# Prefoldin Subunit 1 and a Nanobody: Reading an Interface Swap by Swap

How does a binder satisfy a surface that offers greasy side chains and charges of both signs almost side by side? That is the problem posed by this site on prefoldin subunit 1 from wild soybean, part of a chaperone that hands unfolded proteins to a chaperonin. Its helices present leucine, valine, alanine and glutamate; its strands and loops add arginines, glutamines and a phenylalanine. A nonpolar side chain wants nonpolar company, while a buried charge wants a partner.

The binder is a nanobody, and its residues are numbered sequentially along the chain. The structures and the binding outcomes here are all computed; none has been measured.

Target sequence: MASISPSSSNTSPSAADLTKQLRLHEVAIAELNNQPSSRAVYQRDGNIFFRTTIQTATATEQKQLESAQAKLKSLN

Starting nanobody: QVKLEESGGGSVQTGGSLRLTCAASGRTSSLKLMGWFRQAPGKEREFVSGIDLSGGIAGYADSVKGRFTISRDNAKNTVDLQMNSLKPEDTAIYYCAATGRSFFSENGDGVDYWGQGTQVTVSS

The two are predicted to dock like this:
Amino acid sequence: MASISPSSSNTSPSAADLTKQLRLHEVAIAELNNQPSSRAVYQRDGNIFFRTTIQTATATEQKQLESAQAKLKSLN
Amino acid sequence: QVKLEESGGGSVQTGGSLRLTCAASGRTSSLKLMGWFRQAPGKEREFVSGIDLSGGIAGYADSVKGRFTISRDNAKNTVDLQMNSLKPEDTAIYYCAATGRSFFSENGDGVDYWGQGTQVTVSS
């Protein structure tokens, strides 16, 4: 792991990075739930920043939360 | 706290161009998104364009796609909106917005910081 090119770990987030990502997604979901359900939002997902619904935006955040959880589990 | 200052507004004829600049100062490290909203007289404030500050990915309302381009300059802490092919319906007060949230609501509810606004007027 700590070879002269430990930056190979730079392509994968650390456990601390993943834990921070989990918290950010949890906060984003809570903030979306505080919006009126009919309100449109503009959200970045991948290389697209676009208009979407609260439901779709929440689903996107939830998917990313679950992805981070799976990666964190795989670091064992 | 964050302060936002807009510049570059003014009057142009239909088909003209303007470039708006928003300069951010203060504790900007917590911001995730910056962007522009506009409000015409008698209408609700609406999203125009936004950019994520980490990756620079831009988003646009359908009414401005292909005509407006948002960009950022991290060295100057500025976000610019290049407005081309302007139409009379683009006439509005344009507001810079910044938020620590991961999204903008379409009417700007929950935005953390606003500029004072700059007038853009497009005549026929």

In the starting model, binder Phe103 in CDR3 lies among the target's Glu31, Leu32, Gln35, Val41 and Gln43. Around it, binder Asp52, Glu106 and Asp109 form salt bridges with the target's Arg44, Arg51 and Arg39. This is the first incumbent.

## Glycine 55 to aspartate, glycine 100 to arginine, phenylalanine 104 to methionine

What happens when CDR2 gains an acid while CDR3 gains a base and trades an aromatic for a flexible thioether?

Prediction: binding is stronger, and this trio becomes the incumbent. Gly55 had no steady target contact; Asp55 forms a salt bridge with the target's Arg44. Arg100 only grazes target Leu24, and residue 104 keeps its backbone hydrogen bonds with target Tyr42. The new charge pair probably helps, but the swaps came together and cannot be ranked.

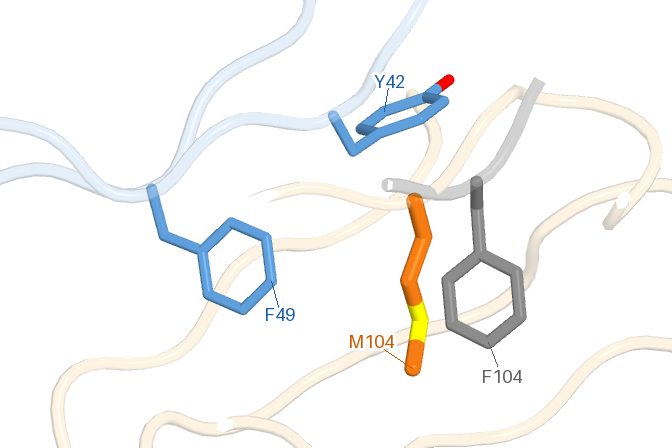
Phenylalanine 104 to methionine, old side chain gray and new one orange, with the target's Tyr42 and Phe49 in blue. Each close-up shows one of several predicted models, with close polar atoms joined by dashes; the text goes by what most predictions agree on, which may be fewer bonds.

## Isoleucine 51 to valine, serine 102 to arginine, phenylalanine 103 to isoleucine

Can CDR3 accept a large base next to a smaller, non-aromatic side chain, with a slight trim in CDR2?

Prediction: binding is far weaker, so the incumbent stays. Ser102 loses its hydrogen bond to the target's Glu61, and Arg102 now lies against target Arg44, a like charge. Ile103 gives up Phe103's contacts with target Ala28 and Glu61, though it touches Val41. Residue 51 hardly changes. Crowded positive charge and lost aromatic surface are plausible causes, not separable ones.

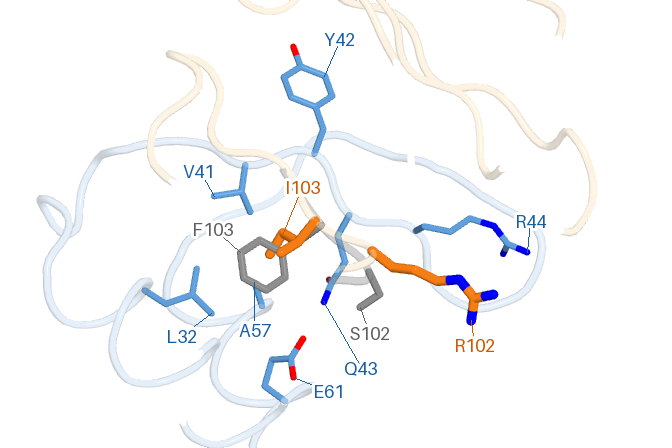
Phenylalanine 103 to isoleucine and serine 102 to arginine, near the target's Leu32, Val41, Tyr42, Gln43, Arg44, Ala57 and Glu61.

## Isoleucine 51 to alanine, serine 102 to glycine, serine 105 to glycine

How much do three modest side chains matter if all are cut back at once?

Prediction: the set is harmful, by a large margin, and is not carried forward. Ser102 loses its hydrogen bonds with target Arg44 and Glu61, and Ser105 loses the one to target Gln35. Contacts also vanish elsewhere, including Asn107's hydrogen bond to target Arg39. Glycine has no side chain to offer, which may explain part of this; the trial cannot say which swap costs most.

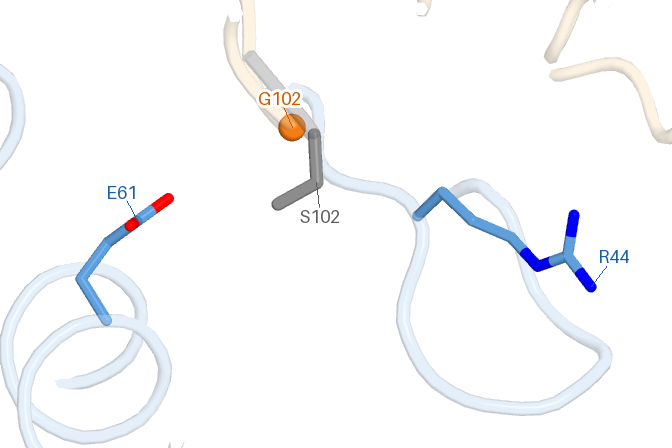
Serine 102 to glycine, near the target's Arg44 and Glu61.

## Glycine 50 to proline, alanine 58 to glycine, phenylalanine 103 to isoleucine

What if CDR2 exchanges a flexible residue for a rigid one and loses a methyl group, while CDR3 gives up an aromatic ring?

Prediction: these swaps together are very harmful, and the incumbent holds. The model finds no dependable placement for the changed residues, so there are no new contacts to read. In the incumbent, Gly50 and Ala58 lightly touch target Phe49, while Phe103 meets Ala28, Leu32, Gln43 and Glu61. Proline's stiffness could be a factor, but nothing here isolates it.

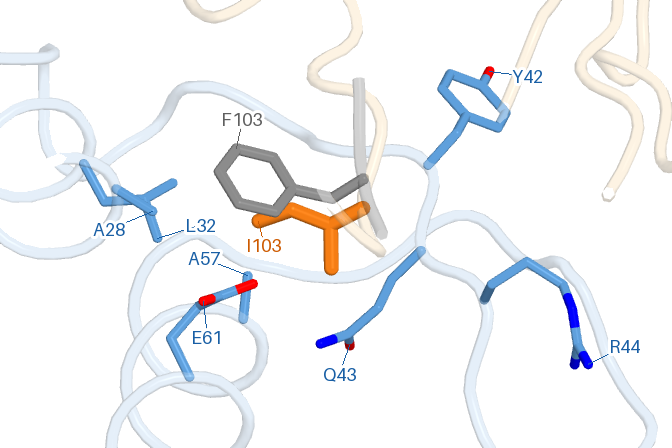
Phenylalanine 103 to isoleucine, laid onto the earlier design's pose, near the target's Ala28, Leu32, Tyr42, Gln43, Arg44, Ala57 and Glu61.

## Leucine 33 to aspartate

The target has an arginine nearby. Would an acid in CDR1 serve better than a greasy side chain?

Prediction: much weaker binding; Leu33 remains. The leucine rests against the target's Arg44 and Phe49. Asp33 keeps only Phe49 and forms no salt bridge with Arg44. A likely reason is that a charged group is a poor companion for an aromatic ring.

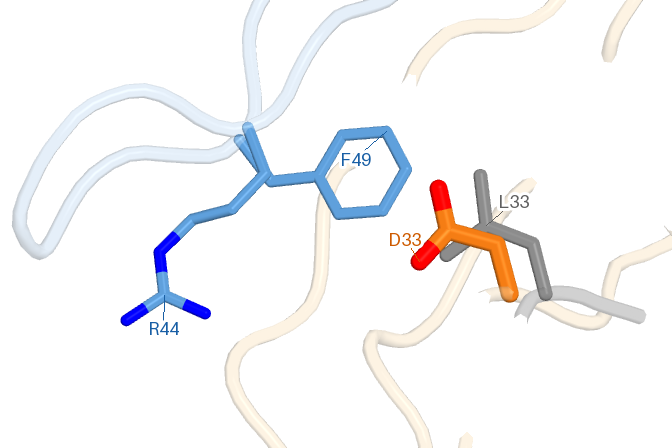
Leucine 33 to aspartate, near the target's Arg44 and Phe49.

## Aspartate 55 to methionine, isoleucine 57 to proline, arginine 100 to lysine

Does CDR2 need its acid, or would a long neutral side chain do, alongside a proline and a shorter base?

Prediction: the combination is harmful, and the incumbent is kept. Asp55's salt bridge with target Arg44 disappears, and Met55 only brushes Asn47. Pro57 retains Ile57's contacts with target Arg44, Asn47 and Ile48, while Lys100 loses the faint touch on Leu24. Methionine cannot replace the lost charge pair, a reasonable but unisolated explanation.

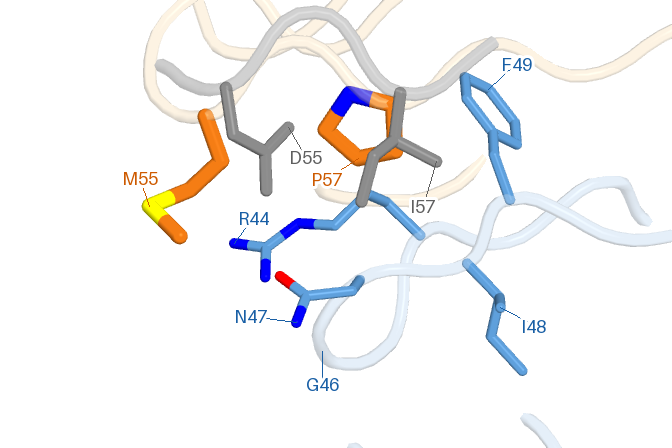
Isoleucine 57 to proline and aspartate 55 to methionine, near the target's Arg44, Gly46, Asn47, Ile48 and Phe49.

## Asparagine 107 to aspartate

Here the shape is nearly unchanged and a negative charge appears in CDR3. Should a basic target neighbor welcome it?

Prediction: the swap is harmful, and strongly so; Asn107 stays. Asparagine both hydrogen-bonds to and packs against the target's Arg39. For Asp107 the model gives no reliable placement, so the contacts do not explain the loss. Opposite charge alone evidently does not guarantee a better prediction.

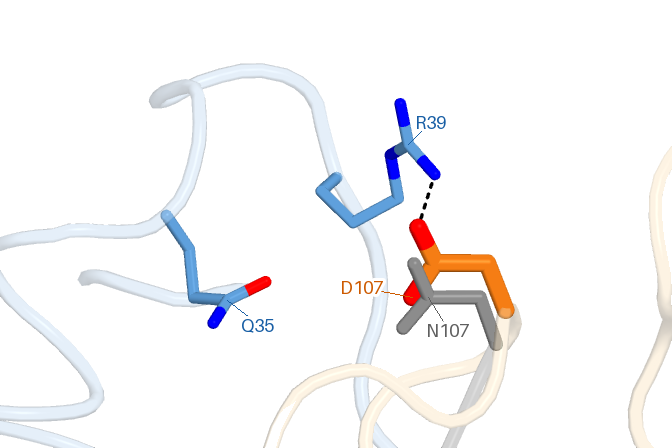
Asparagine 107 to aspartate, near the target's Gln35 and Arg39.

## Isoleucine 51 to tyrosine

Could a large aromatic in CDR2 make more of a position that sits near a target phenylalanine?

Prediction: binding is weaker, and the incumbent survives. Tyr51 grazes target Phe49 no more firmly than Ile51 did. Meanwhile, Leu33 loses its contact with target Arg44, and Ser102 loses its hydrogen bond to Glu61. The added bulk may disturb these neighbors.

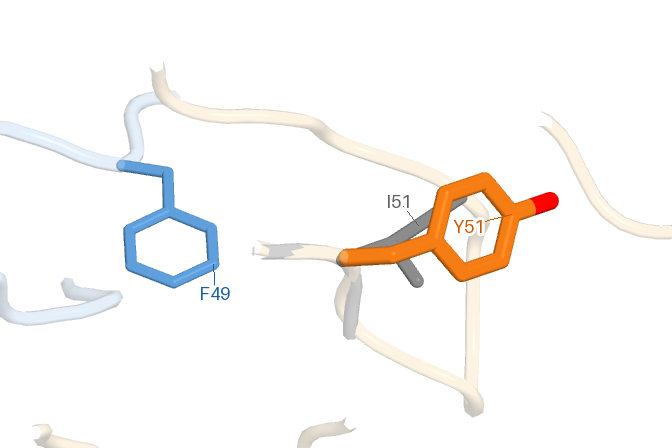
Isoleucine 51 to tyrosine, near the target's Phe49.

## Alanine 58 to leucine

Is there room in CDR2 for a bigger nonpolar side chain?

Prediction: harmful, so Ala58 stays. Leu58 still only skims the target's Phe49. Binder Phe47 gains contact with that same ring, but Ile57 loses target Asn47. Perhaps the larger side chain shifts its surroundings at a net cost.

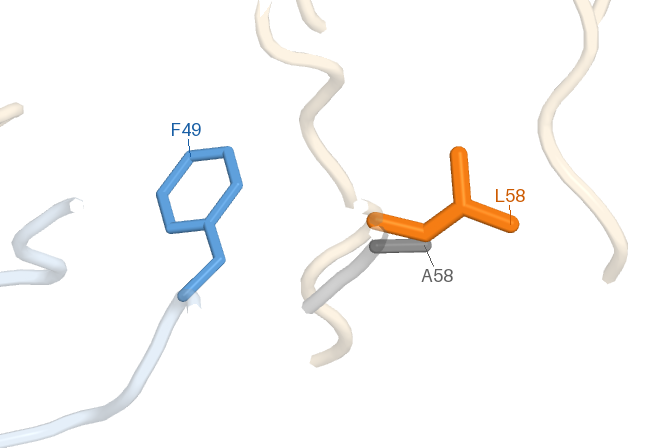
Alanine 58 to leucine, near the target's Phe49.

## Leucine 33 to methionine

If CDR1 prefers a nonpolar residue here, will a more flexible one do?

Prediction: binding is far weaker, and the swap is dropped. Met33 keeps target Phe49 but loses Arg44, and Ser102's hydrogen bond to target Glu61 goes too. Similar polarity is not enough; leucine's branched shape may suit the spot better.

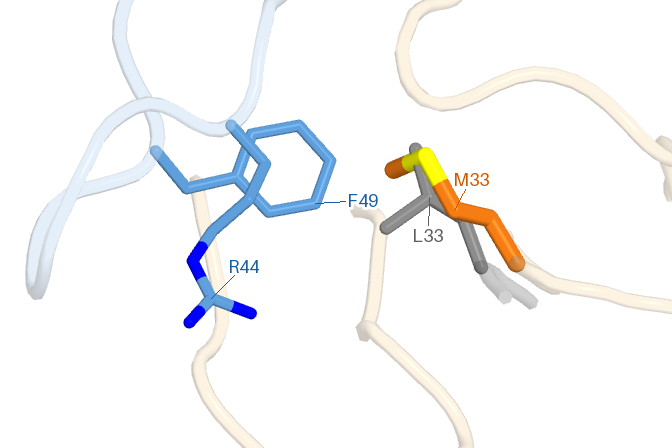
Leucine 33 to methionine, near the target's Arg44 and Phe49.

## Leucine 33 to phenylalanine

What about an aromatic at the same position, facing an aromatic on the target?

Prediction: this too is very harmful, and Leu33 stays. Phe33 keeps both target contacts, Arg44 and Phe49, and Phe103 even gains Glu31 and Gln35. But Ile57 loses target Asn47 and Ile48, and Ser102 loses its backbone hydrogen bonds with Arg44. The ring's size may be what displaces them.

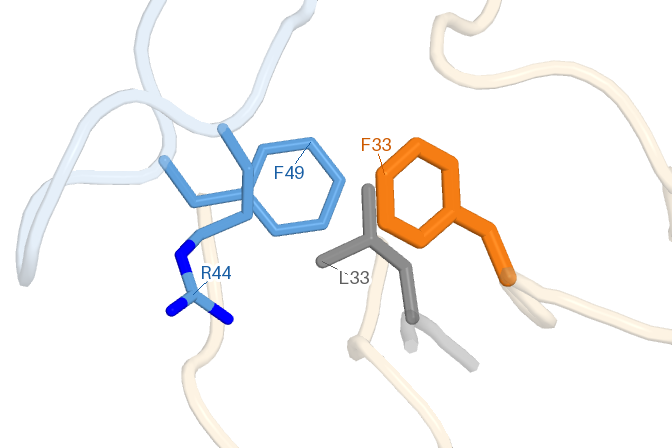
Leucine 33 to phenylalanine, near the target's Arg44 and Phe49.

## Serine 105 to valine

Should a small polar residue in CDR3 become a small greasy one?

Prediction: the swap is helpful, and Val105 joins the incumbent. Ser105's hydrogen bond to target Gln35 is lost, but Val105 packs against target Arg39, and Asp109 picks up a hydrogen bond to Gln35. Valine's larger nonpolar surface may repay the lost polar contact.

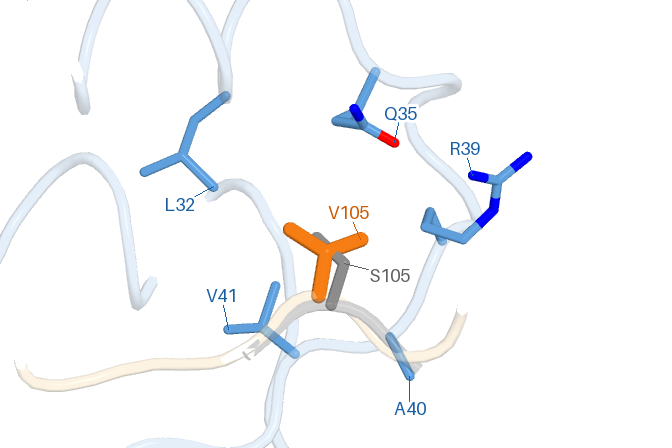
Serine 105 to valine, near the target's Leu32, Gln35, Arg39, Ala40 and Val41.

## Phenylalanine 103 to leucine

With no other swap alongside, can a nonpolar but non-aromatic residue replace the CDR3 phenylalanine?

Prediction: weaker binding, leaving Phe103 in place. Leu103 keeps the target's Leu32, Val41, Gln43 and Glu61 but no longer reaches Ala28. The smaller side chain probably fills the site less completely.

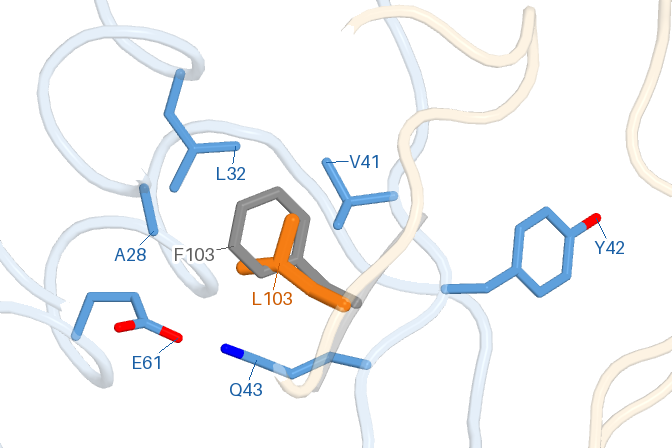
Phenylalanine 103 to leucine, near the target's Ala28, Leu32, Val41, Tyr42, Gln43 and Glu61.

## Alanine 58 to valine

Leucine has been tried at this CDR2 position. What does a smaller enlargement do?

Prediction: harmless, with binding about the same; the incumbent keeps Ala58. Val58 lightly touches target Phe49, as alanine did, and Phe47 gains contact with that ring. The extra contact brings no predicted gain, and the model does not show why.

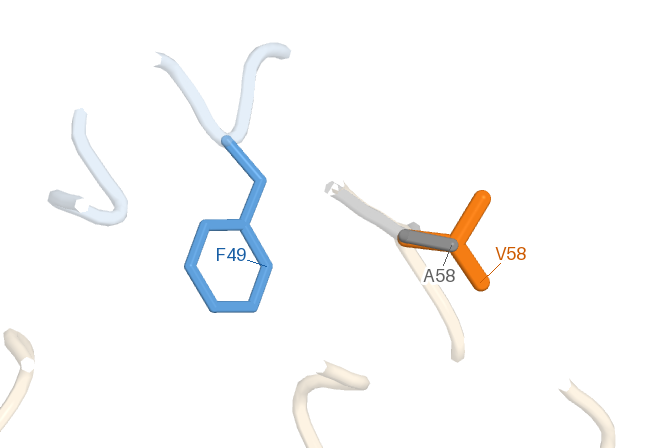
Alanine 58 to valine, near the target's Phe49.

## Arginine 101 to leucine

Would CDR3 do well to give up a charge that has an acidic partner on the target?

Prediction: yes, binding is stronger, and Leu101 enters the incumbent. Arg101's salt bridge with target Glu31 is gone, but contact with target Ala28 remains, and Phe103 now also packs against Glu31. Leucine may simply suit the nonpolar Ala28 better than a charged side chain does.

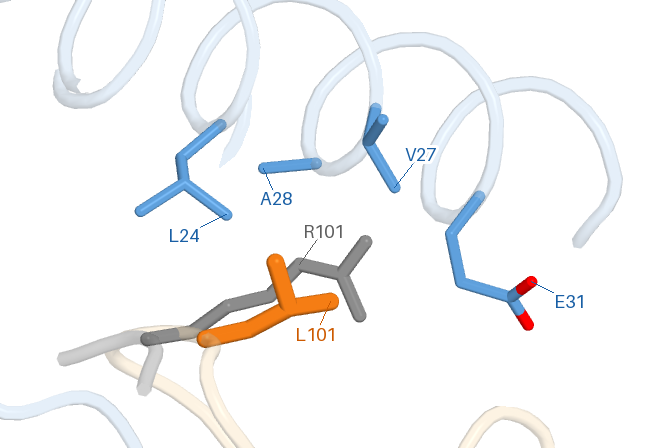
Arginine 101 to leucine, near the target's Leu24, Val27, Ala28 and Glu31.

## Aspartate 55 to arginine, isoleucine 57 to lysine, asparagine 107 to leucine

What if CDR2 turns from acidic and greasy to basic, while CDR3 loses an amide?

Prediction: the trio is harmful, and the incumbent stands. Arg55 trades the salt bridge with target Arg44 for a hydrogen bond to Asn47. Lys57 keeps only Asn47, and Leu107 loses the hydrogen bond to target Arg39. Adding positive charge near Arg44 is an unfavorable match, though the three effects cannot be separated.

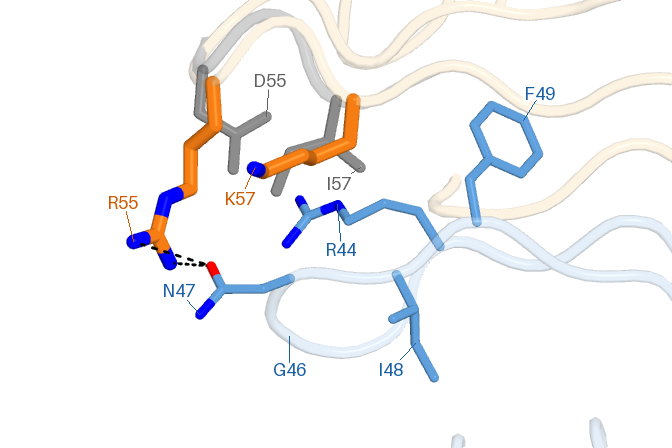
Isoleucine 57 to lysine and aspartate 55 to arginine, near the target's Arg44, Gly46, Asn47, Ile48 and Phe49.

## The design that remains

The overall best carries Asp55, Arg100, Leu101, Met104 and Val105, and its predicted binding is far stronger than the start's.

Final nanobody: QVKLEESGGGSVQTGGSLRLTCAASGRTSSLKLMGWFRQAPGKEREFVSGIDLSDGIAGYADSVKGRFTISRDNAKNTVDLQMNSLKPEDTAIYYCAATRLSFMVENGDGVDYWGQGTQVTVSS

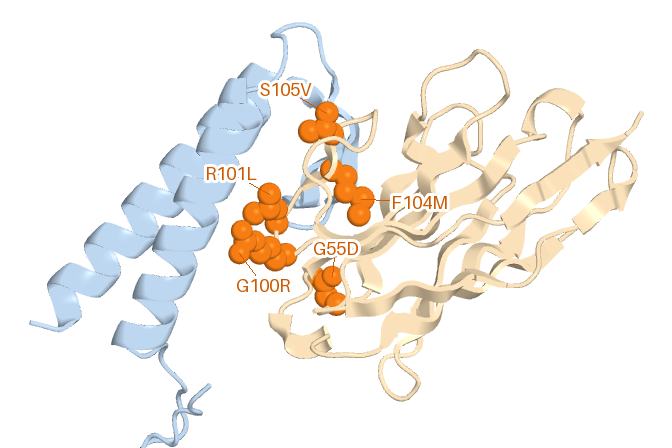
The whole final complex, target pale blue and binder pale orange, with side chains that differ from the start as orange spheres.

## What this target wants from a binder

The predictions favor a nonpolar center with charges matched around it. At position 33, keep leucine: aspartate, methionine and phenylalanine each fail badly alone. At 103, keep phenylalanine; leucine alone is worse, and isoleucine appears only in losing groups. Leucine at 101 and valine at 105 are each favored on their own.

Facing the target's Arg44, acids look right. Asp52 was never varied, and Asp55 arrived in a helpful group and left in two harmful ones, so its support is suggestive. Glu106 and Asp109, paired with target Arg51 and Arg39, are also untested. Asparagine at 107 is the safer choice, since aspartate alone is strongly harmful.

In CDR2, avoid bulk: tyrosine at 51 and leucine at 58 both hurt, while valine at 58 is neutral. Isoleucine at 57 and serine at 102 also seem worth keeping, though their replacements were tried only in groups. Above all, weigh the whole interface, because a lost salt bridge can accompany a predicted gain, and a preserved contact can accompany a large predicted loss.